# Fitting a minibinder to a cyanobacterial SH3 domain-containing protein

A lone tryptophan sits among the strands and loops that form the binding site on this target, an SH3 domain-containing protein from Cyanobacteriota. Its partner here is a 64-residue minibinder. All structures and outcomes are computed rather than measured, with each effect reflecting how a prediction model rates the interface.

Target sequence: MVTIQEKRELVNQTRETNRAVQVYDYADLSGVAINLPSSQRVKLTGIVGDGRAQIKEPVIGWVNATFLRVPTEIRKGARYRVRMTSAPNGLLAYWEPGKAQNDGPAGGATVFLTEPQDSYVEGGRRFVRVFYTGKANNERIGYVSQGPIGSTLGQPNSNFEGPL

Starting binder: SPDQDRMRRIARAGVRQQPNLKGYRLESVRRVRIPGISGSRPYVRARLFNPRTDDEYILLTEEN

This is the structural model for those sequences.
Amino acid sequence: MVTIQEKRELVNQTRETNRAVQVYDYADLSGVAINLPSSQRVKLTGIVGDGRAQIKEPVIGWVNATFLRVPTEIRKGARYRVRMTSAPNGLLAYWEPGKAQNDGPAGGATVFLTEPQDSYVEGGRRFVRVFYTGKANNERIGYVSQGPIGSTLGQPNSNFEGPL
Amino acid sequence: SPDQDRMRRIARAGVRQQPNLKGYRLESVRRVRIPGISGSRPYVRARLFNPRTDDEYILLTEEN
């Protein structure tokens, strides 16, 4: 029997996934599963237990609570626009190194560096962690290509205009 | 009522599984439904109170 509790202080609190996760129908992490990407913002119902948490946004269900973290502050970081001349079709966004997602920021879209700032280097390019709005008008956090190693945000050798 | 008595029995069974609830008194019970992706499941929502620490604990025990 799975034991769960209601914690008033957690009701409507926002968390974010720290990896790609499954959302389950039942508190024992069984039943129909729906996938959420890494860095997905979720809203807690306040019902938790034994390393599990119920969420109600973006979908209702149960997740492994160890895959949730306090969200990175959005819109605190420097703001940039995806440069149309270098990325007219937008940029791919990645959940983590080597794991692409298919709804990165569009060309001309506004993105915000996360706070704290984060980046990595792969394949001769620097990827920076940003908050942005995806195709379905959904808020997302992911890594996008800044440009070659040695590029500088805001300069013509980067995929970003700004800061705005 | 018989429904209240049943719910209290379910809640007390849940409390017995939780050593951290020693010293808590069962204040009230009610049935709630906990939603999920494909439907909801019934639970007994028990409000527990520890008179020594003034702590509240809301225990949810699945109603089989």

The binder's third strand pairs with the target's N-terminal strand at Ile4 and Glu6, while a binder loop reaches the target's Tyr24 and Asp25. All swaps are in the binder, and each candidate is compared with the baseline, the best design so far.

## The paired strands and the nearby helix

Ile58Tyr changes a third-strand residue that shares a backbone hydrogen bond with the target's Glu6 and packs against it. The candidate scores below the baseline. Tyrosine keeps the bond but loses the packing, which suggests that the compact isoleucine fits better beside Glu6.

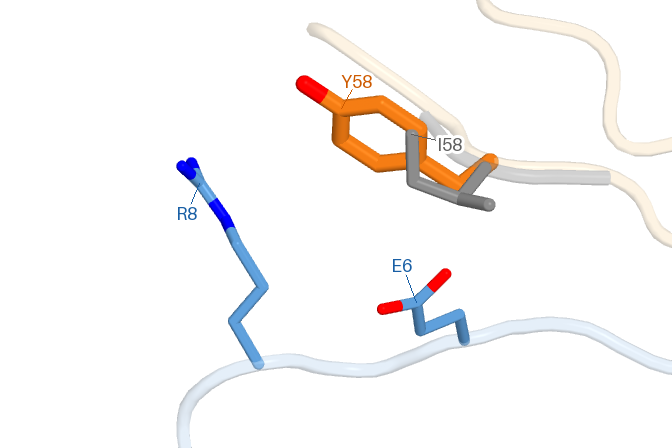
Ile58Tyr beside the target's Glu6 and Arg8, with the old side chain gray, the new one orange and target residues blue. Only one of the repeated predictions is pictured each time, with dashes for its possible hydrogen bonds; the description keeps to bonds found in a majority of the models.

Arg41Asn and Leu59Phe come together. Arg41, in the second strand, rests on the target's Tyr26, while Leu59, in the third, only grazes the target's Thr3 and Ile4. The result is a large predicted loss, and the model cannot place the binder reliably. Either the shorter reach at 41 or the added bulk at 59 could be responsible.

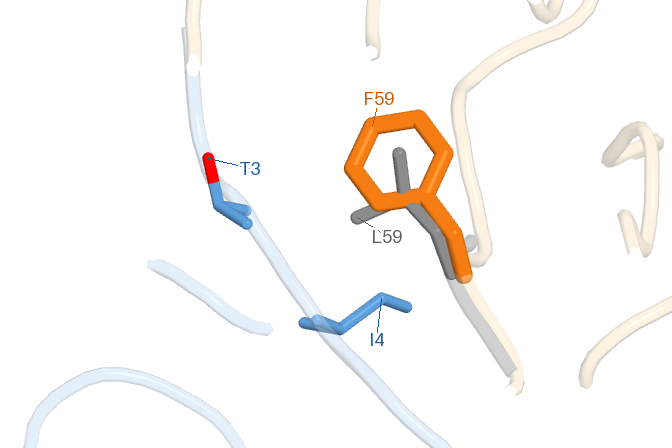
Leu59Phe with the target's Thr3 and Ile4.

Gln17Pro alters a helix residue that lies against the target's Met1. It scores level with the baseline and is not kept. Proline makes no consistent contact, and the binder's Gln18 loses its hydrogen bond to the target's Thr3, so both contacts appear dispensable.

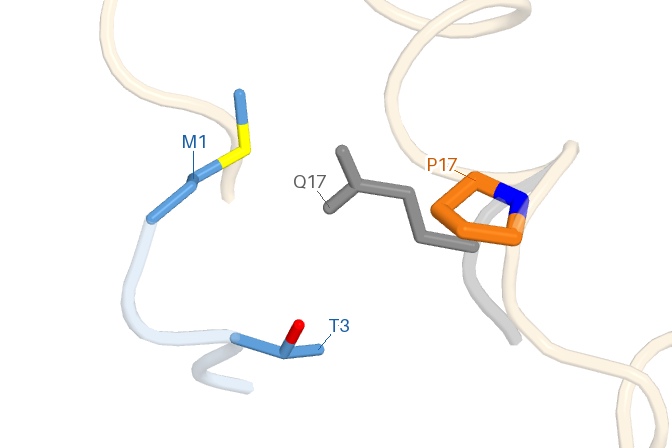
Gln17Pro near the target's Met1 and Thr3.

## The binder loop and the strands around it

Ile37Met changes the loop residue that packs on the target's Tyr24, Asp25, Val32 and Ile34 and makes a backbone hydrogen bond with Asp25. This brings a predicted gain, and the candidate becomes the baseline. Methionine keeps these contacts except Val32, and adds the target's Val23 and Ile60. Its longer, flexible side chain probably settles further into this largely hydrophobic patch.

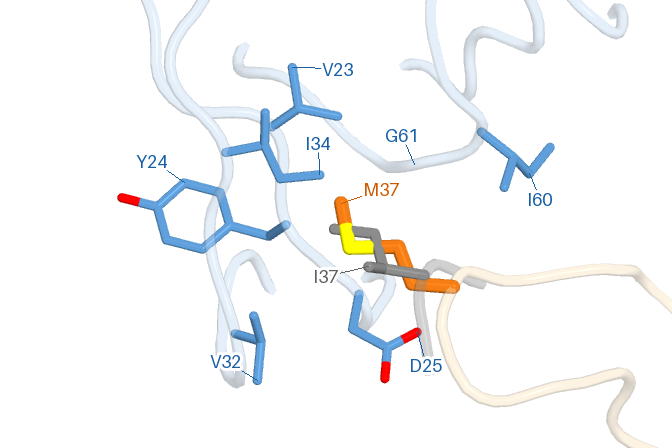
Ile37Met among the target's Val23, Tyr24, Asp25, Val32, Ile34 and Ile60.

Ile34Val is paired with Leu60Ile. The binder's Ile34, in the first strand, touches the target's Ile47. Leu60, in the third, packs on the target's Ile4 and Ile47 and bonds to the Ile4 backbone. The pair scores far below the baseline, with no dependable docking. Both swaps reshape side chains that meet Ile47, and this candidate cannot separate their effects.

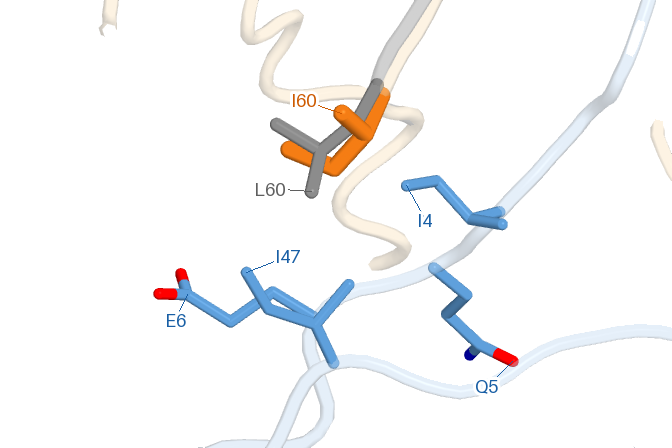
Leu60Ile with the target's Ile4, Gln5, Glu6 and Ile47.

Tyr43Ile and Tyr57Asp replace two aromatic residues. Tyr43, in the second strand, lies on the target's Ile4, and Tyr57, in the third, both packs on and hydrogen-bonds to the target's Gln5. A large predicted loss follows, and the binder's position becomes uncertain. Losing either ring could matter, as could introducing aspartate, which is charged and poorly suited to strands.

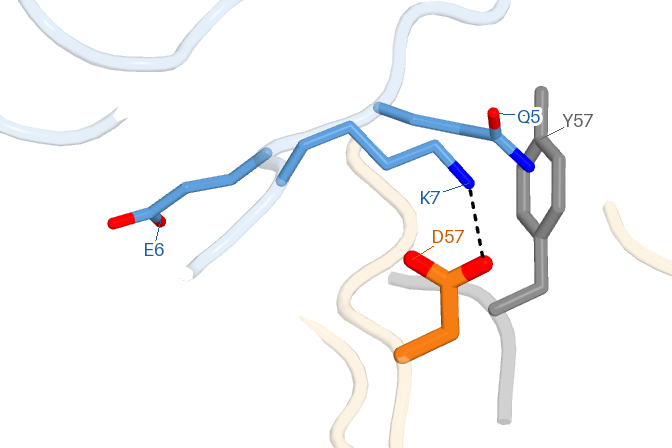
Tyr57Asp beside the target's Gln5, Glu6 and Lys7.

Ile34Val alone shortens the side chain that touches the target's Ile47. It scores above the baseline and is carried forward with Met37. Valine still reaches Ile47. The binder's Ala13 now packs on the target's Met1, its Arg45 and Leu60 pack on the target's Glu6, and Arg45 no longer sits near the like charge of the target's Arg8. The smaller residue may let the binder seat more comfortably. The earlier paired loss therefore points to Leu60Ile, alone or in combination.

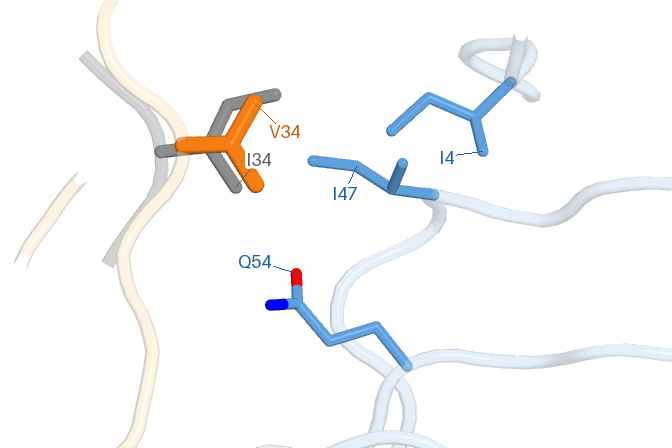
Ile34Val with the target's Ile4, Ile47 and Gln54.

Leu60Pro acts on the residue that bonds to the backbone of the target's Ile4 and now packs on Ile4, Glu6 and Ile47. The predicted loss is large, and no trustworthy pose emerges. Proline lacks a backbone NH and distorts strands, so it probably disrupts the pairing as well as removing leucine's packing.

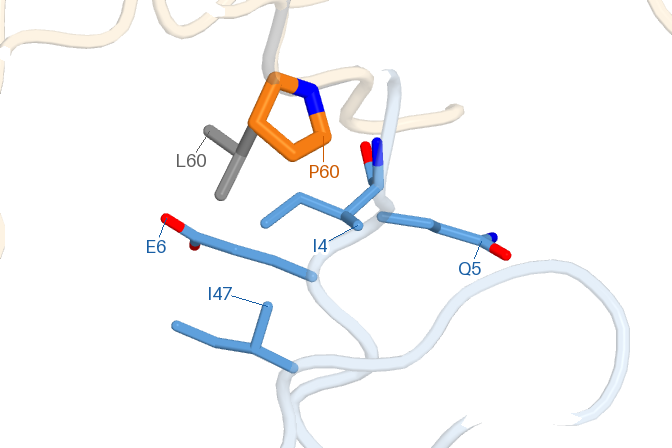
Leu60Pro laid onto the earlier design's pose, with the target's Ile4, Gln5, Glu6 and Ile47.

## The edges of the shared sheet

Arg41Ile replaces a side chain that, in this baseline, rests on the target's Tyr26 and forms a salt bridge with its Asp25. The candidate scores below the baseline. Isoleucine still touches Tyr26 but cannot pair with an acid, so a positive charge seems useful beside this acidic loop.

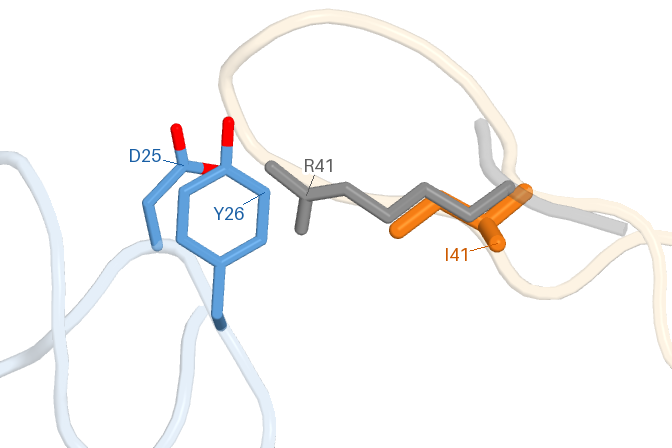
Arg41Ile beside the target's Asp25 and Tyr26.

Thr61Ile changes a third-strand residue packed against the target's Met1 and Thr3. There is no clear predicted change, and the baseline stands. Isoleucine keeps only Met1. Elsewhere, the binder's Met37 gains packing and its Gly39 gains a backbone hydrogen bond to the target's Tyr26, while the Ala13 contact and the Arg41 salt bridge disappear. These changes may roughly cancel.

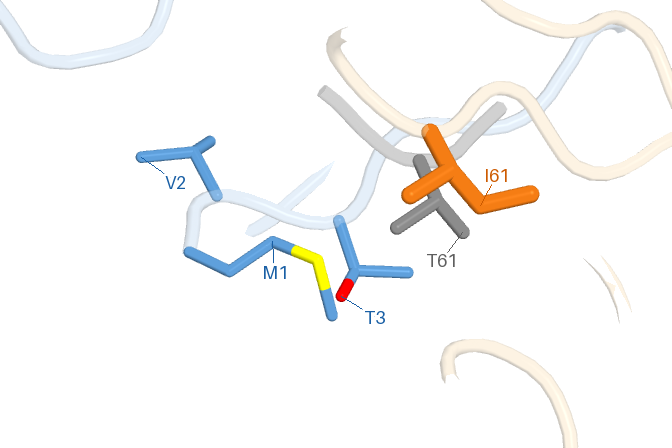
Thr61Ile with the target's Met1, Val2 and Thr3.

Pro42Leu accompanies Tyr57Phe. Pro42, in the second strand, has no lasting target contact, while Tyr57 packs on and hydrogen-bonds to the target's Gln5. Together they give a predicted gain, and both enter the baseline. Leu42 also stays off the target, and Phe57 keeps the packing without the bond. The binder's Arg41 switches its salt bridge from the target's Asp25 to Asp28, and Val34 loses its packing on the target's Ile47. The contacts do not readily explain the gain. Removing proline may regularize the strand, but neither swap can be credited alone.

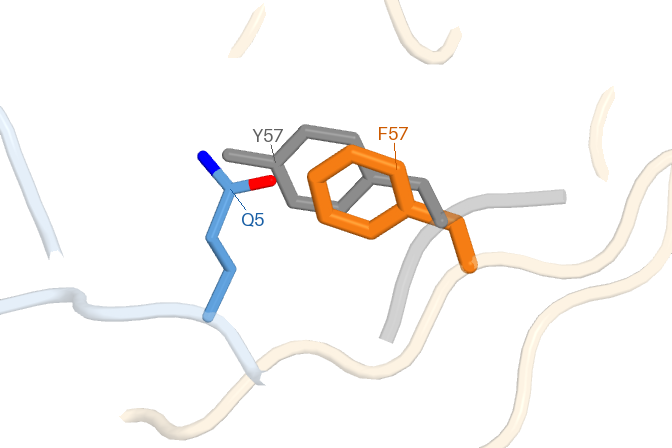
Tyr57Phe against the target's Gln5.

## Around the target's acidic loop

Gly36Phe adds a ring to the binder loop, where glycine only brushes the target's Asp25 and Ile60. It scores below the baseline. Phenylalanine reaches the target's Tyr26, but the binder shifts. Despite some new packing elsewhere, the binder's Ser38 loses its backbone hydrogen bond to Asp25 and its helix loses contact with the target's Met1. The loop probably benefits from glycine's small size or flexibility.

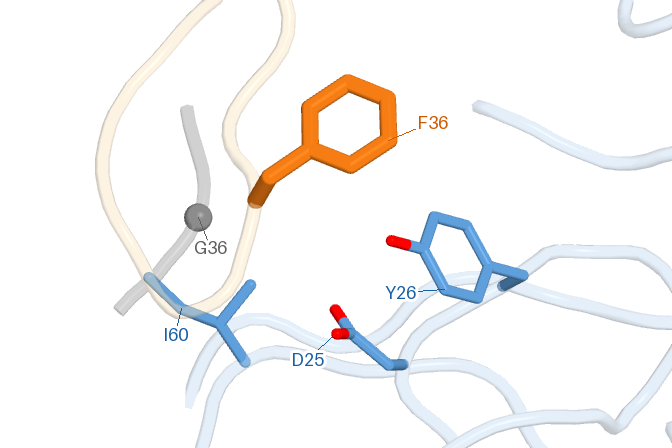
Gly36Phe with the target's Asp25, Tyr26 and Ile60, the old binder laid onto the new pose.

Tyr43Phe removes the hydroxyl from the ring lying on the target's Ile4. The outcome is a predicted loss. Phenylalanine keeps Ile4 and adds the target's Val2, but the binder's Arg41 loses its salt bridge to the target's Asp28. The hydroxyl may help organize this corner, although it shows no hydrogen bond to the target.

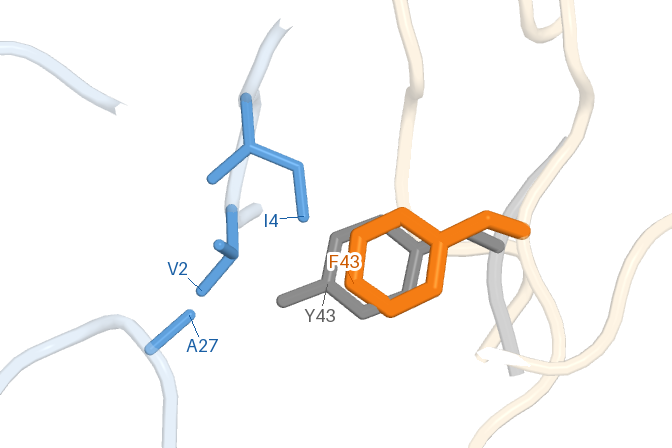
Tyr43Phe near the target's Val2, Ile4 and Ala27.

Ser38Thr adds a methyl group to a loop residue that hydrogen-bonds to the target's Asp25 through both backbone and side chain. The candidate scores about even with the baseline, so serine stays. Threonine preserves both bonds and also touches the target's Val32, a contact that seems to add little.

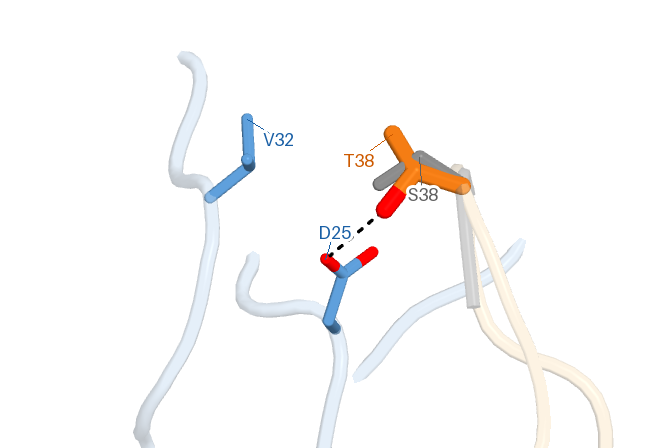
Ser38Thr with the target's Asp25 and Val32.

## The surface around the target's Ile47

Val34Gln is combined with Arg41Asn. Val34 now only skims the target's Gln54 and Trp62, while Arg41 rests on the target's Tyr26 and pairs with Asp28. This candidate scores far below the baseline. The binder shifts, Gln34 makes only glancing contacts, and Asn41 holds none steadily. The binder's Met37 leaves the target's Tyr24, and its Arg45 and Arg47 come close to the target's like-charged Arg8. Losing arginine at 41 fits the earlier losses there, but a polar residue near the target's Ile47 may contribute too.

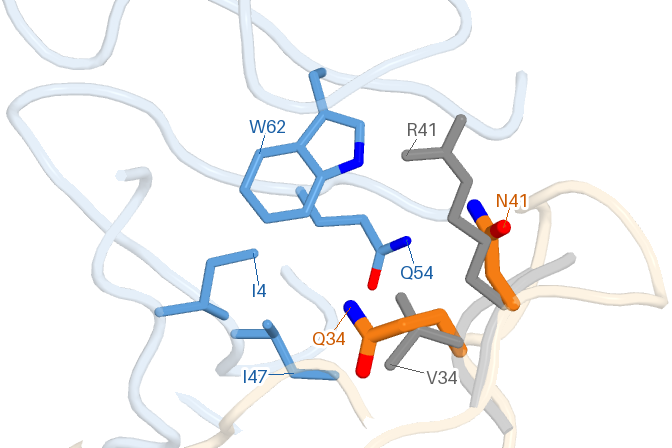
Val34Gln and Arg41Asn, with the target's Ile4, Ile47, Gln54 and Trp62 drawn and the old binder laid onto the new pose.

Leu60Gln puts a polar side chain where leucine packs on the target's Ile4 and Ile47 and bonds to the Ile4 backbone. It produces a large predicted loss. Glutamine keeps both interactions with Ile4 and adds a hydrogen bond to the target's Glu6, but gives up Ile47. Taken with the isoleucine and proline candidates, this suggests that the position needs both leucine's hydrophobicity and its shape.

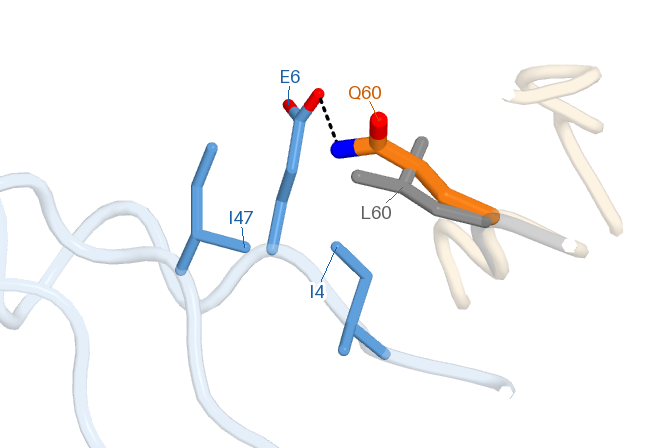
Leu60Gln with the target's Ile4, Glu6 and Ile47.

## The assembled interface

The best design carries Ile34Val, Ile37Met, Pro42Leu and Tyr57Phe. It scores far above the starting binder, and its interface is modelled with confidence.

Final binder: SPDQDRMRRIARAGVRQQPNLKGYRLESVRRVRVPGMSGSRLYVRARLFNPRTDDEFILLTEEN

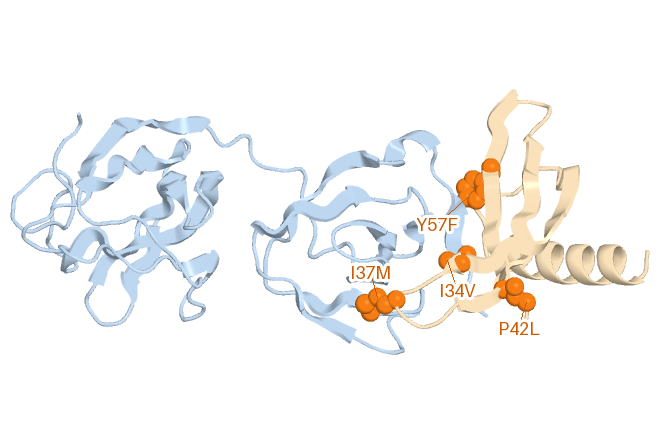
The whole final complex, with the target pale blue, the binder pale orange and side chains that differ from the start as orange spheres.

The predictions favor a binder strand whose Ile58, Leu60 and Glu62 pair with the backbone of the target's Glu6, Ile4 and Val2, respectively. Leucine at 60, spanning the target's Ile4 and Ile47, appears especially important. Nearby, they favor isoleucine over tyrosine at 58, tyrosine at 43 and the small hydrophobic valine at 34. A ring at 57 can pack on the target's Gln5 without hydrogen-bonding to it.

On the loop side, they favor methionine at 37 for the patch around the target's Val23, Tyr24 and Ile34, with glycine at 36 and serine or threonine at 38 to engage the target's Asp25. Arginine at 41 supplies both packing on the target's Tyr26 and a charge for its Asp25 or Asp28. Binder positions 17 and 61 look more tolerant.

The changes to avoid, by these predictions, are a bulky ring at 36, an uncharged residue at 41, and proline, glutamine or probably even isoleucine at 60.